# Reading an antibody interface with a DUF4348 protein

The antibody Fv examined here covered a surface built mostly of β-strands on a DUF4348 domain-containing protein from Catalimonadaceae. The site included an acidic stretch, a patch of tyrosines and valines, and a short loop containing proline and glycine. All structures and outcomes were computed, and none was measured in the laboratory.

Target sequence: MKSVQQRSVVRWGLYLALLTSAACKSANVGTAKEDFQEFYQRFLTDSLFQMERVQFPLPGERVSADGEDTDYQWTKDEWIMLKEFDLDSTQFKRDLQVTDTLVTDEIYTPGAGFYFKMVYEPIKRKWYLVYLVDQSL

Starting Fv: VH: QVQLVQSGAEVKKPGASVKVSCKASGYTFTYNYIHWVRQAPGQGLEWMGYIRTRDDSAKYNEKFKGKATMTSDTSASTAYMELSSLRSDDTAVYYCARTNIYRPLMRYWGQGTTVTVSS VL: DIVMTQSPSTLSASVGDRVTITCKASQSINIRLAWYQQKPGKAPKLLISDFTTLKSGVPSRFSGSGSGTEFTLTISSLQPDDFATYFCQQSRSGPSTFGQGTKLEIK

The two are predicted to dock like this:
């Protein structure tokens, strides 16, 4: 069984669109910070842009080949593009928390052991993926 | 593999001090916190505080301020906890545990160090 | 500080029983709950993180549920290896705190 980083078909479109539209109005006053909603829509659809905005080597946690959760670092060469998750499955829950300095996006299945977490931070006023947890076996 | 190996058991008299060590091994590329957790005989787990091993920045549970001092030696990948002015009710097993700043999850624990304070 | 209260303090059960252990937080901790198993003389072993995520090597008879302030650890068919003390821990806001523990004993 392949982890989420090893799969190509999971998407988040419906929940992301609802949450990001509520947050649009306050981003532009006096800071020149990149708007997270605009960043994230592009990040999940443009593979070259995604590669520029992942902090490689990307630290995190992954289920190893022997089934143990371990510290891990993703390299550019092994990276599989993150795409929008398909949340039509009734077993998945999502917790997206957006602040000015930190965004966490968690997807999990209660009782089934699936857990996926992305952490984003601004670096020089632009959003980057800085930490990944892939426990999707 | 991440391992935390603690120093051996200690027997002390009241009024003495003790310094427990926790040596970390294995690769990590992110900031670490070493937490200390106390367990008195027959009792539950009690969080004492942590040390951030990069810069020796410590945070203490208020109950243990003045009793515990947490330090580290980054060149030796070792965290320390010193308990001062020992009393019989400081008798416990003391564990170290590691977390990361993005994930405050204690997956890696030391084997525990038994400190016995008796007259 | 967030107080974590476990119930029951002691639970007697037989091999094959379904058992539940409850942990209540004094305020919402969202999903930031972990369950640990501890056997005498050993360090705690992490079983479940983020209230439902079963750690590798943990048997599937263990499951977690709940949200907000009330969380449950369930063992669906108790095995001899499961007799131990169980702790919950919140990590929503610091200091991180543990429940007082539930000792699961053979009946």

H: and L: mark the binder's heavy and light chains, each numbered sequentially, and unprefixed residues belong to the target. Each mutant was made from and compared with the reference, the best design up to that point.

## 1. H:R107Y/L:K55Q

H:R107 formed salt bridges with E61, D69 and D71, while L:K55 paired with D69 and hydrogen-bonded to Q135. Predicted affinity fell sharply, and the starting design remained the reference. The mutant could not be placed reliably, probably because both swaps removed positive charge facing the acidic stretch.

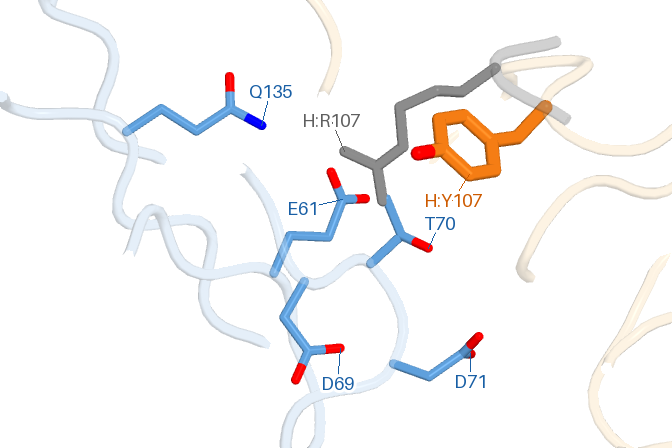
H:R107Y is shown near E61, D69 and D71, with the old side chain gray, the new one orange and target residues blue. The close-ups each come from a single predicted structure, whose polar contacts are dashed; the description keeps to bonds found in a majority of the models.

## 2. H:N100L/H:R103Y

H:N100 rested against Y131. H:R103 made a salt bridge with E61, hydrogen-bonded to Y115 and lay against Y115 and V133. The modelled interface deteriorated badly, leaving no dependable binding geometry. Tyrosine could not replace the salt bridge, a plausible cause, although the leucine may also have contributed.

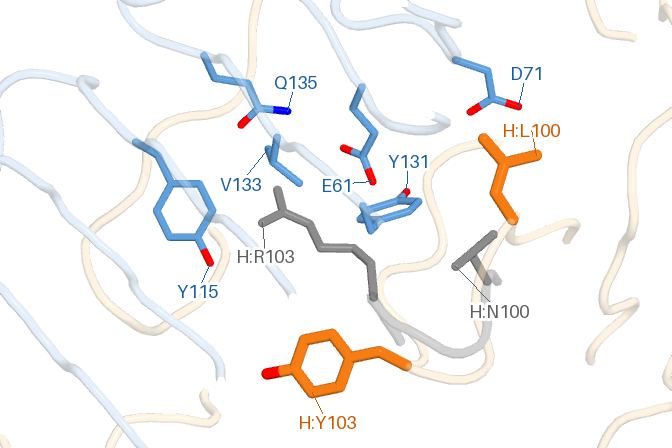
H:N100L/H:R103Y is overlaid on the reference pose near E61, Y115 and Y131.

## 3. H:R103L/L:T53S

Both original residues touched Y115, and H:R103 also reached E61 and V133. The pair was computed to be strongly unfavorable, and its placement was uncertain. Leucine might have suited the nonpolar V133, but it offered no polar partner for the E61 carboxylate.

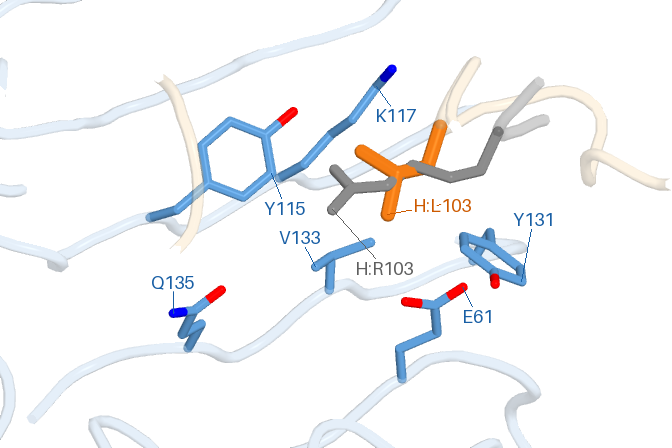
H:R103L is shown with E61, Y115 and V133.

## 4. H:R107Y/L:I31Y

H:R107 sat among E61, D69 and D71, and L:I31 leaned on Y108. By the model, this mutant was far less likely to bind. No trustworthy contacts emerged. The swap shared with mutant 1 cast suspicion on losing the arginine, though neither mutant isolated it.

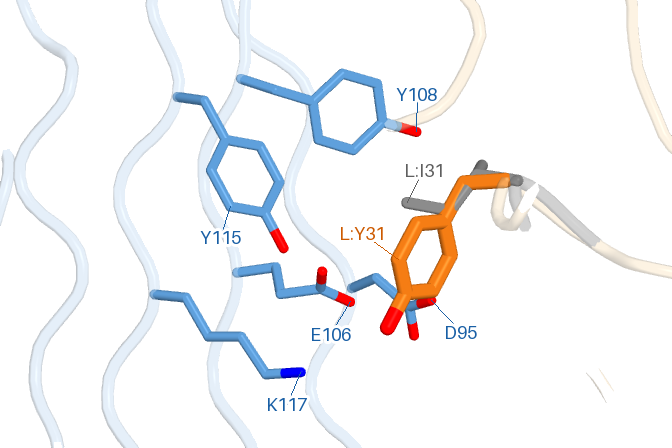
L:I31Y is superimposed on the reference pose beside D95, E106 and Y108.

## 5. H:R98F/H:R103S

These CDR-H3 arginines formed salt bridges, H:R98 with D71 and H:R103 with E61. Predicted binding was reduced, and the complex was poorly defined. Neither phenylalanine nor serine carries a charge, so attraction to the acidic stretch probably weakened.

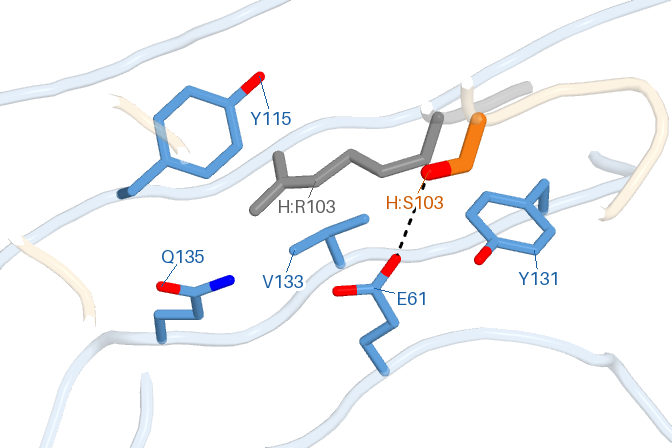
H:R103S appears alongside E61, Y115 and V133.

## 6. L:T52S/L:T53Y

In CDR-L2, L:T52 touched P110 and L:T53 touched Y115. Predicted affinity rose, and both swaps entered the new reference.

L:S52 hydrogen-bonded to the G111 backbone, and L:Y53 spread across G113, Y115 and Q135. Elsewhere, H:Y108 gained contact with D71 and L:F51 with P110. The ring's broader coverage, the new hydrogen bond or both may have helped.

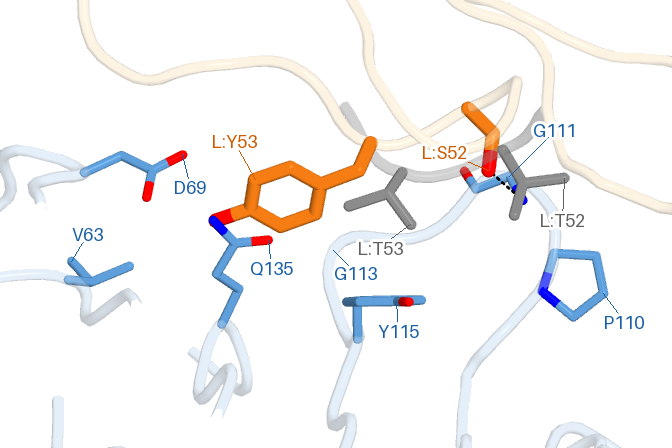
L:T52S/L:T53Y is shown with P110, G111, G113, Y115 and Q135.

## 7. H:R103F/L:K55H

H:R103 still engaged E61, Y115 and V133, and L:K55 formed a salt bridge with D69. Predicted binding was greatly reduced, with no convincing arrangement of the partners. Phenylalanine has no side-chain hydrogen-bond donor and histidine is mostly neutral, so both acids may have lost suitable partners.

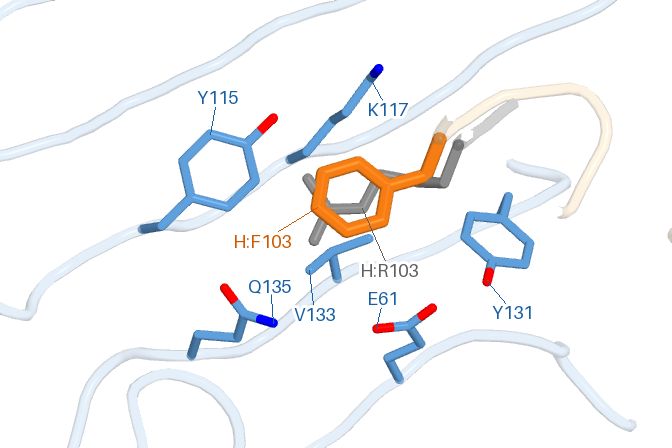
H:R103F is drawn near E61, Y115 and V133.

## 8. L:R32G/L:Y53N

L:R32 formed a salt bridge with E106, while L:Y53 covered G113, Y115 and Q135. The modelled interface deteriorated.

The glycine made no consistent contact, and the asparagine only grazed Q135. L:S56 also lost a hydrogen bond to the D69 backbone. These losses apparently outweighed gains that included a salt bridge between L:R92 and D95.

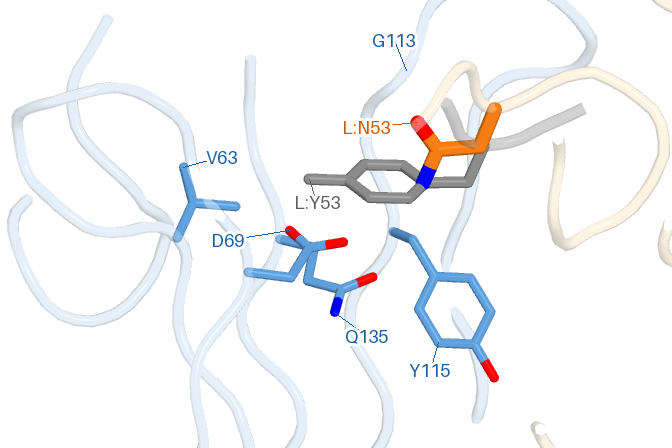
L:Y53N is shown beside G113, Y115 and Q135.

## 9. H:R103H/L:S52T

H:R103 spanned E61, Y115 and V133, and L:S52 hydrogen-bonded to the G111 backbone. The combination was computed to be favorable and became the reference.

H:H103 hydrogen-bonded to E61 and nestled against it and V133, giving up the salt bridge and the Y115 contacts. The restored L:T52 kept the G111 bond while touching P110. A compact hydrogen-bond donor therefore seemed sufficient beside E61, although threonine's extra methyl group could also explain the gain.

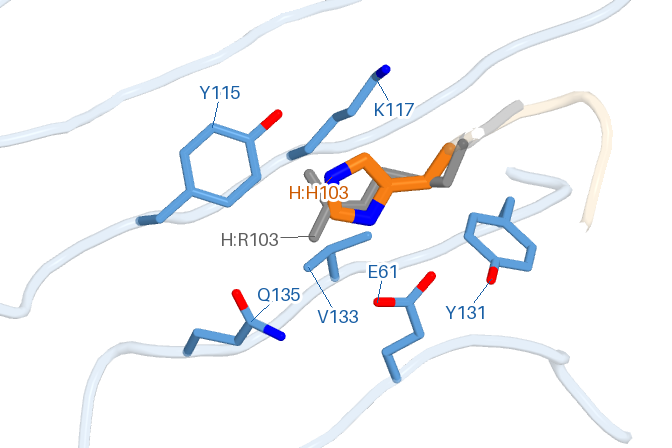
H:R103H appears with E61, Y115 and V133.

## 10. L:I31H/L:F51V

L:I31 and L:F51 both lay against Y108. Predicted affinity fell. The histidine retained Y108, reached D95 and hydrogen-bonded to E106, but the valine had no lasting contact. Losing the aromatic packing probably cost more than the new polar contacts returned.

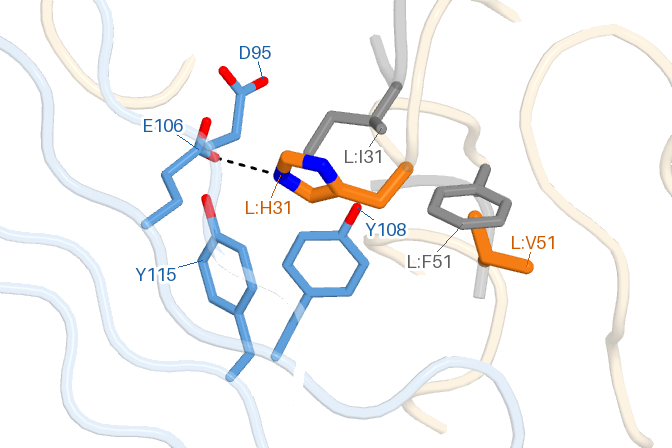
L:I31H/L:F51V is shown around D95, E106 and Y108.

## 11. H:Y102R/H:H103R

H:Y102 lay against L102, V119, E121, V130 and Y131, with a hydrogen bond to E121 and a backbone one to K117. H:H103 touched E61 and V133. The modelled interface deteriorated severely, and the binder's position was unresolved. Earlier references had accommodated H:R103, making the burial of charge at the tyrosine's largely nonpolar site the likelier problem.

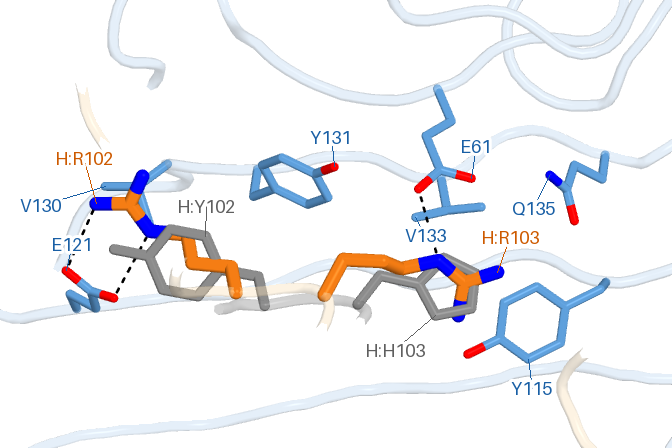
H:Y102R/H:H103R is drawn with E61, E121, V130 and Y131.

## 12. H:H103R/L:S49Y

H:H103 hydrogen-bonded to E61, while the framework residue L:S49 only brushed Q135. This mutant was much less likely to bind, by the model. A bulky tyrosine may have crowded the interface, perhaps together with the longer arginine, but no reliable structure was available to show it.

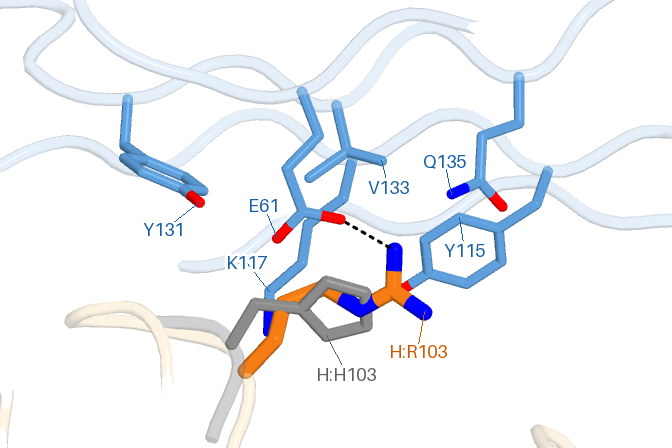
H:H103R is shown near E61, Y115 and Q135.

## 13. H:Y102V/H:Y108K

H:Y102 occupied the patch around V119, V130 and Y131 and hydrogen-bonded to E121, whereas H:Y108 scarcely reached D69 and D71. Predicted affinity fell steeply, and no clear binding mode remained. Valine lacks tyrosine's reach and hydroxyl group, which suggested, as in mutant 11, that replacing H:Y102 was costly.

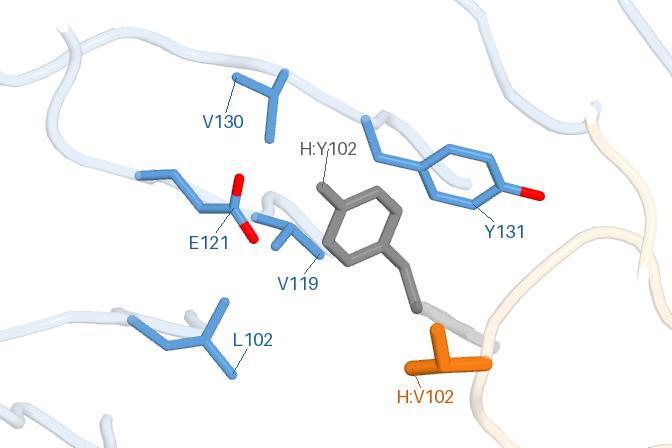
H:Y102V is overlaid on the reference pose among V119, E121, V130 and Y131.

## 14. H:R107D/L:K55Q

In this reference, H:R107 lay against D69 and hydrogen-bonded to its backbone, while L:K55 paired with its carboxylate. The swaps were computed to be highly unfavorable, and the contacts could not be established. Removing two positive charges and adding a negative one probably made the acidic stretch repulsive.

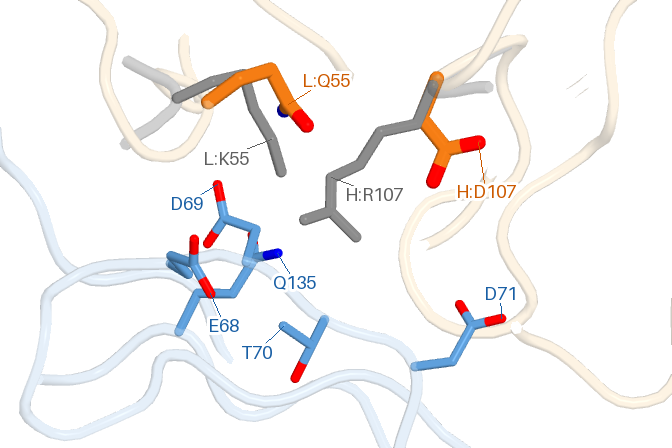
H:R107D/L:K55Q is superimposed on the reference pose near E68, D69 and D71.

## 15. H:Y31W/L:S56E

H:Y31 touched P59, and L:S56 sat against E68 while hydrogen-bonding to G67 and D69. Predicted binding was reduced.

The tryptophan found no stable contact. The glutamate touched G67 and E68 but lost serine's hydrogen bonds and brought its negative charge close to E68. Lost contacts and repulsion were both plausible causes.

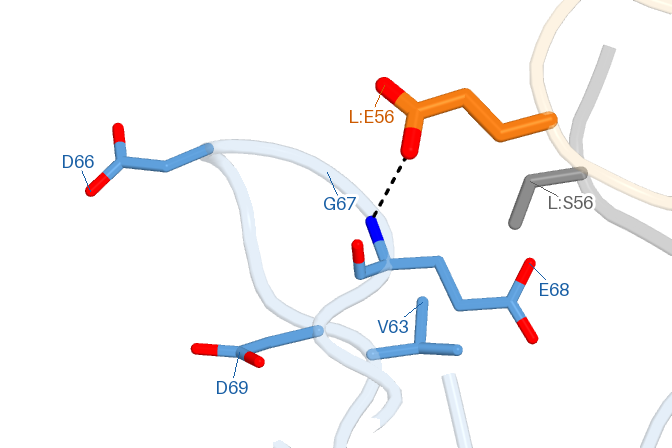
L:S56E is shown beside G67, E68 and D69.

## 16. H:N100R/L:F51Y

H:N100 contacted Y131, and L:F51 contacted Y108. The modelled interface deteriorated greatly.

The arginine left Y131 and formed salt bridges with E61 and D71, while the tyrosine stayed on Y108. These contacts did not readily explain so large a loss, but they showed that extra salt bridges did not guarantee a better prediction.

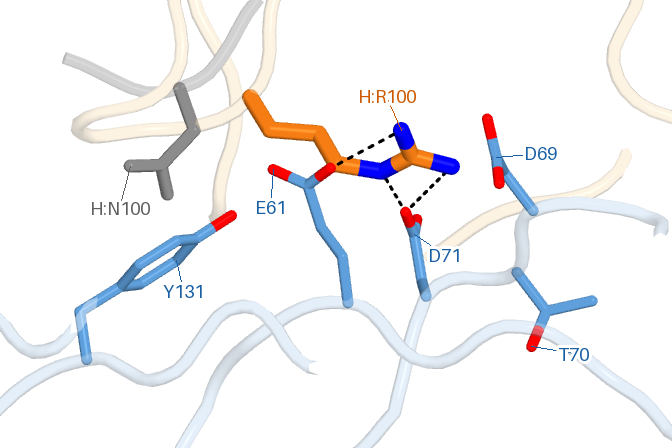
H:N100R appears with E61, D71 and Y131.

## 17. H:F29H/L:Y53T

H:F29 had no persistent target contact in this reference, while L:Y53 covered G113, F114, Y115 and Q135. Predicted binding was improved, and the mutant became the reference.

H:H29 settled against P59, G60, D71 and Y72, hydrogen-bonding to the backbones of G60 and Y72. L:T53 kept only Y115. Elsewhere, H:Y27 gained contact with D71 and H:R107 with E61. Histidine can both donate and accept hydrogen bonds, which may have anchored CDR-H1, but the swaps were not tested separately.

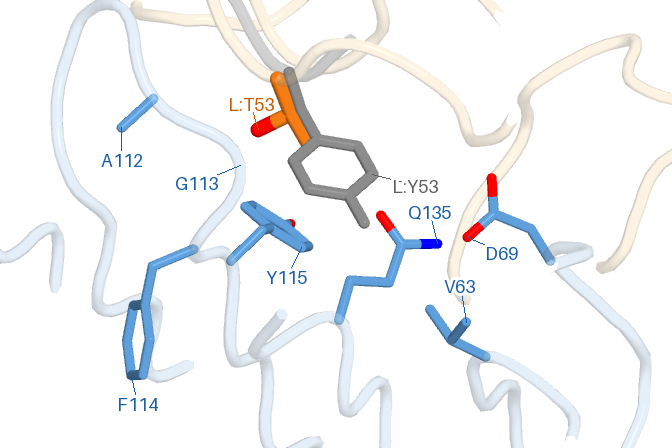
L:Y53T is shown with G113, F114, Y115 and Q135.

## What the predictions favor

Mutant 17 was the best design overall: VH: QVQLVQSGAEVKKPGASVKVSCKASGYTHTYNYIHWVRQAPGQGLEWMGYIRTRDDSAKYNEKFKGKATMTSDTSASTAYMELSSLRSDDTAVYYCARTNIYHPLMRYWGQGTTVTVSS VL: DIVMTQSPSTLSASVGDRVTITCKASQSINIRLAWYQQKPGKAPKLLISDFTTLKSGVPSRFSGSGSGTEFTLTISSLQPDDFATYFCQQSRSGPSTFGQGTKLEIK

Its predicted binding was greatly improved over the start, and its interface was modelled with confidence. Because both light-chain threonines had returned, the only net swaps were H:F29H/H:R103H.

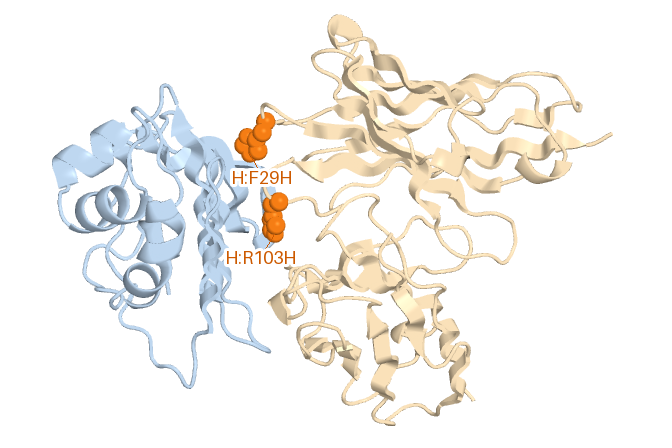
The whole final complex is shown with the target pale blue, the binder pale orange and the side chains that differ from the start as orange spheres.

Every mutant carried two swaps, so preferences at single positions remain inferences. Along the acidic stretch of E61, D69 and D71, the predictions favor positive side chains at H:R98, H:R107 and L:K55, with the small, hydrogen-bonding L:S56 alongside. They also favor compact polar rings, with H:H103 meeting E61 and H:H29 meeting the backbone of G60 and Y72.

On the less polar surface, they favor aromatic packing by H:Y102 around V119 and Y131 and by L:F51 on Y108. Nearby, L:R32 supplies a partner for E106 and L:T52 fits the loop at P110 and G111. Either threonine or tyrosine appears acceptable at L:53.

The predictions argue against removing the positive charges that face D69 and D71, placing acidic residues at H:107 or L:56, or giving up the rings of H:Y102 and L:F51. They also disfavor mutants with leucine, serine, phenylalanine or tyrosine at H:103, a bulky ring at L:49, or an added arginine at H:100.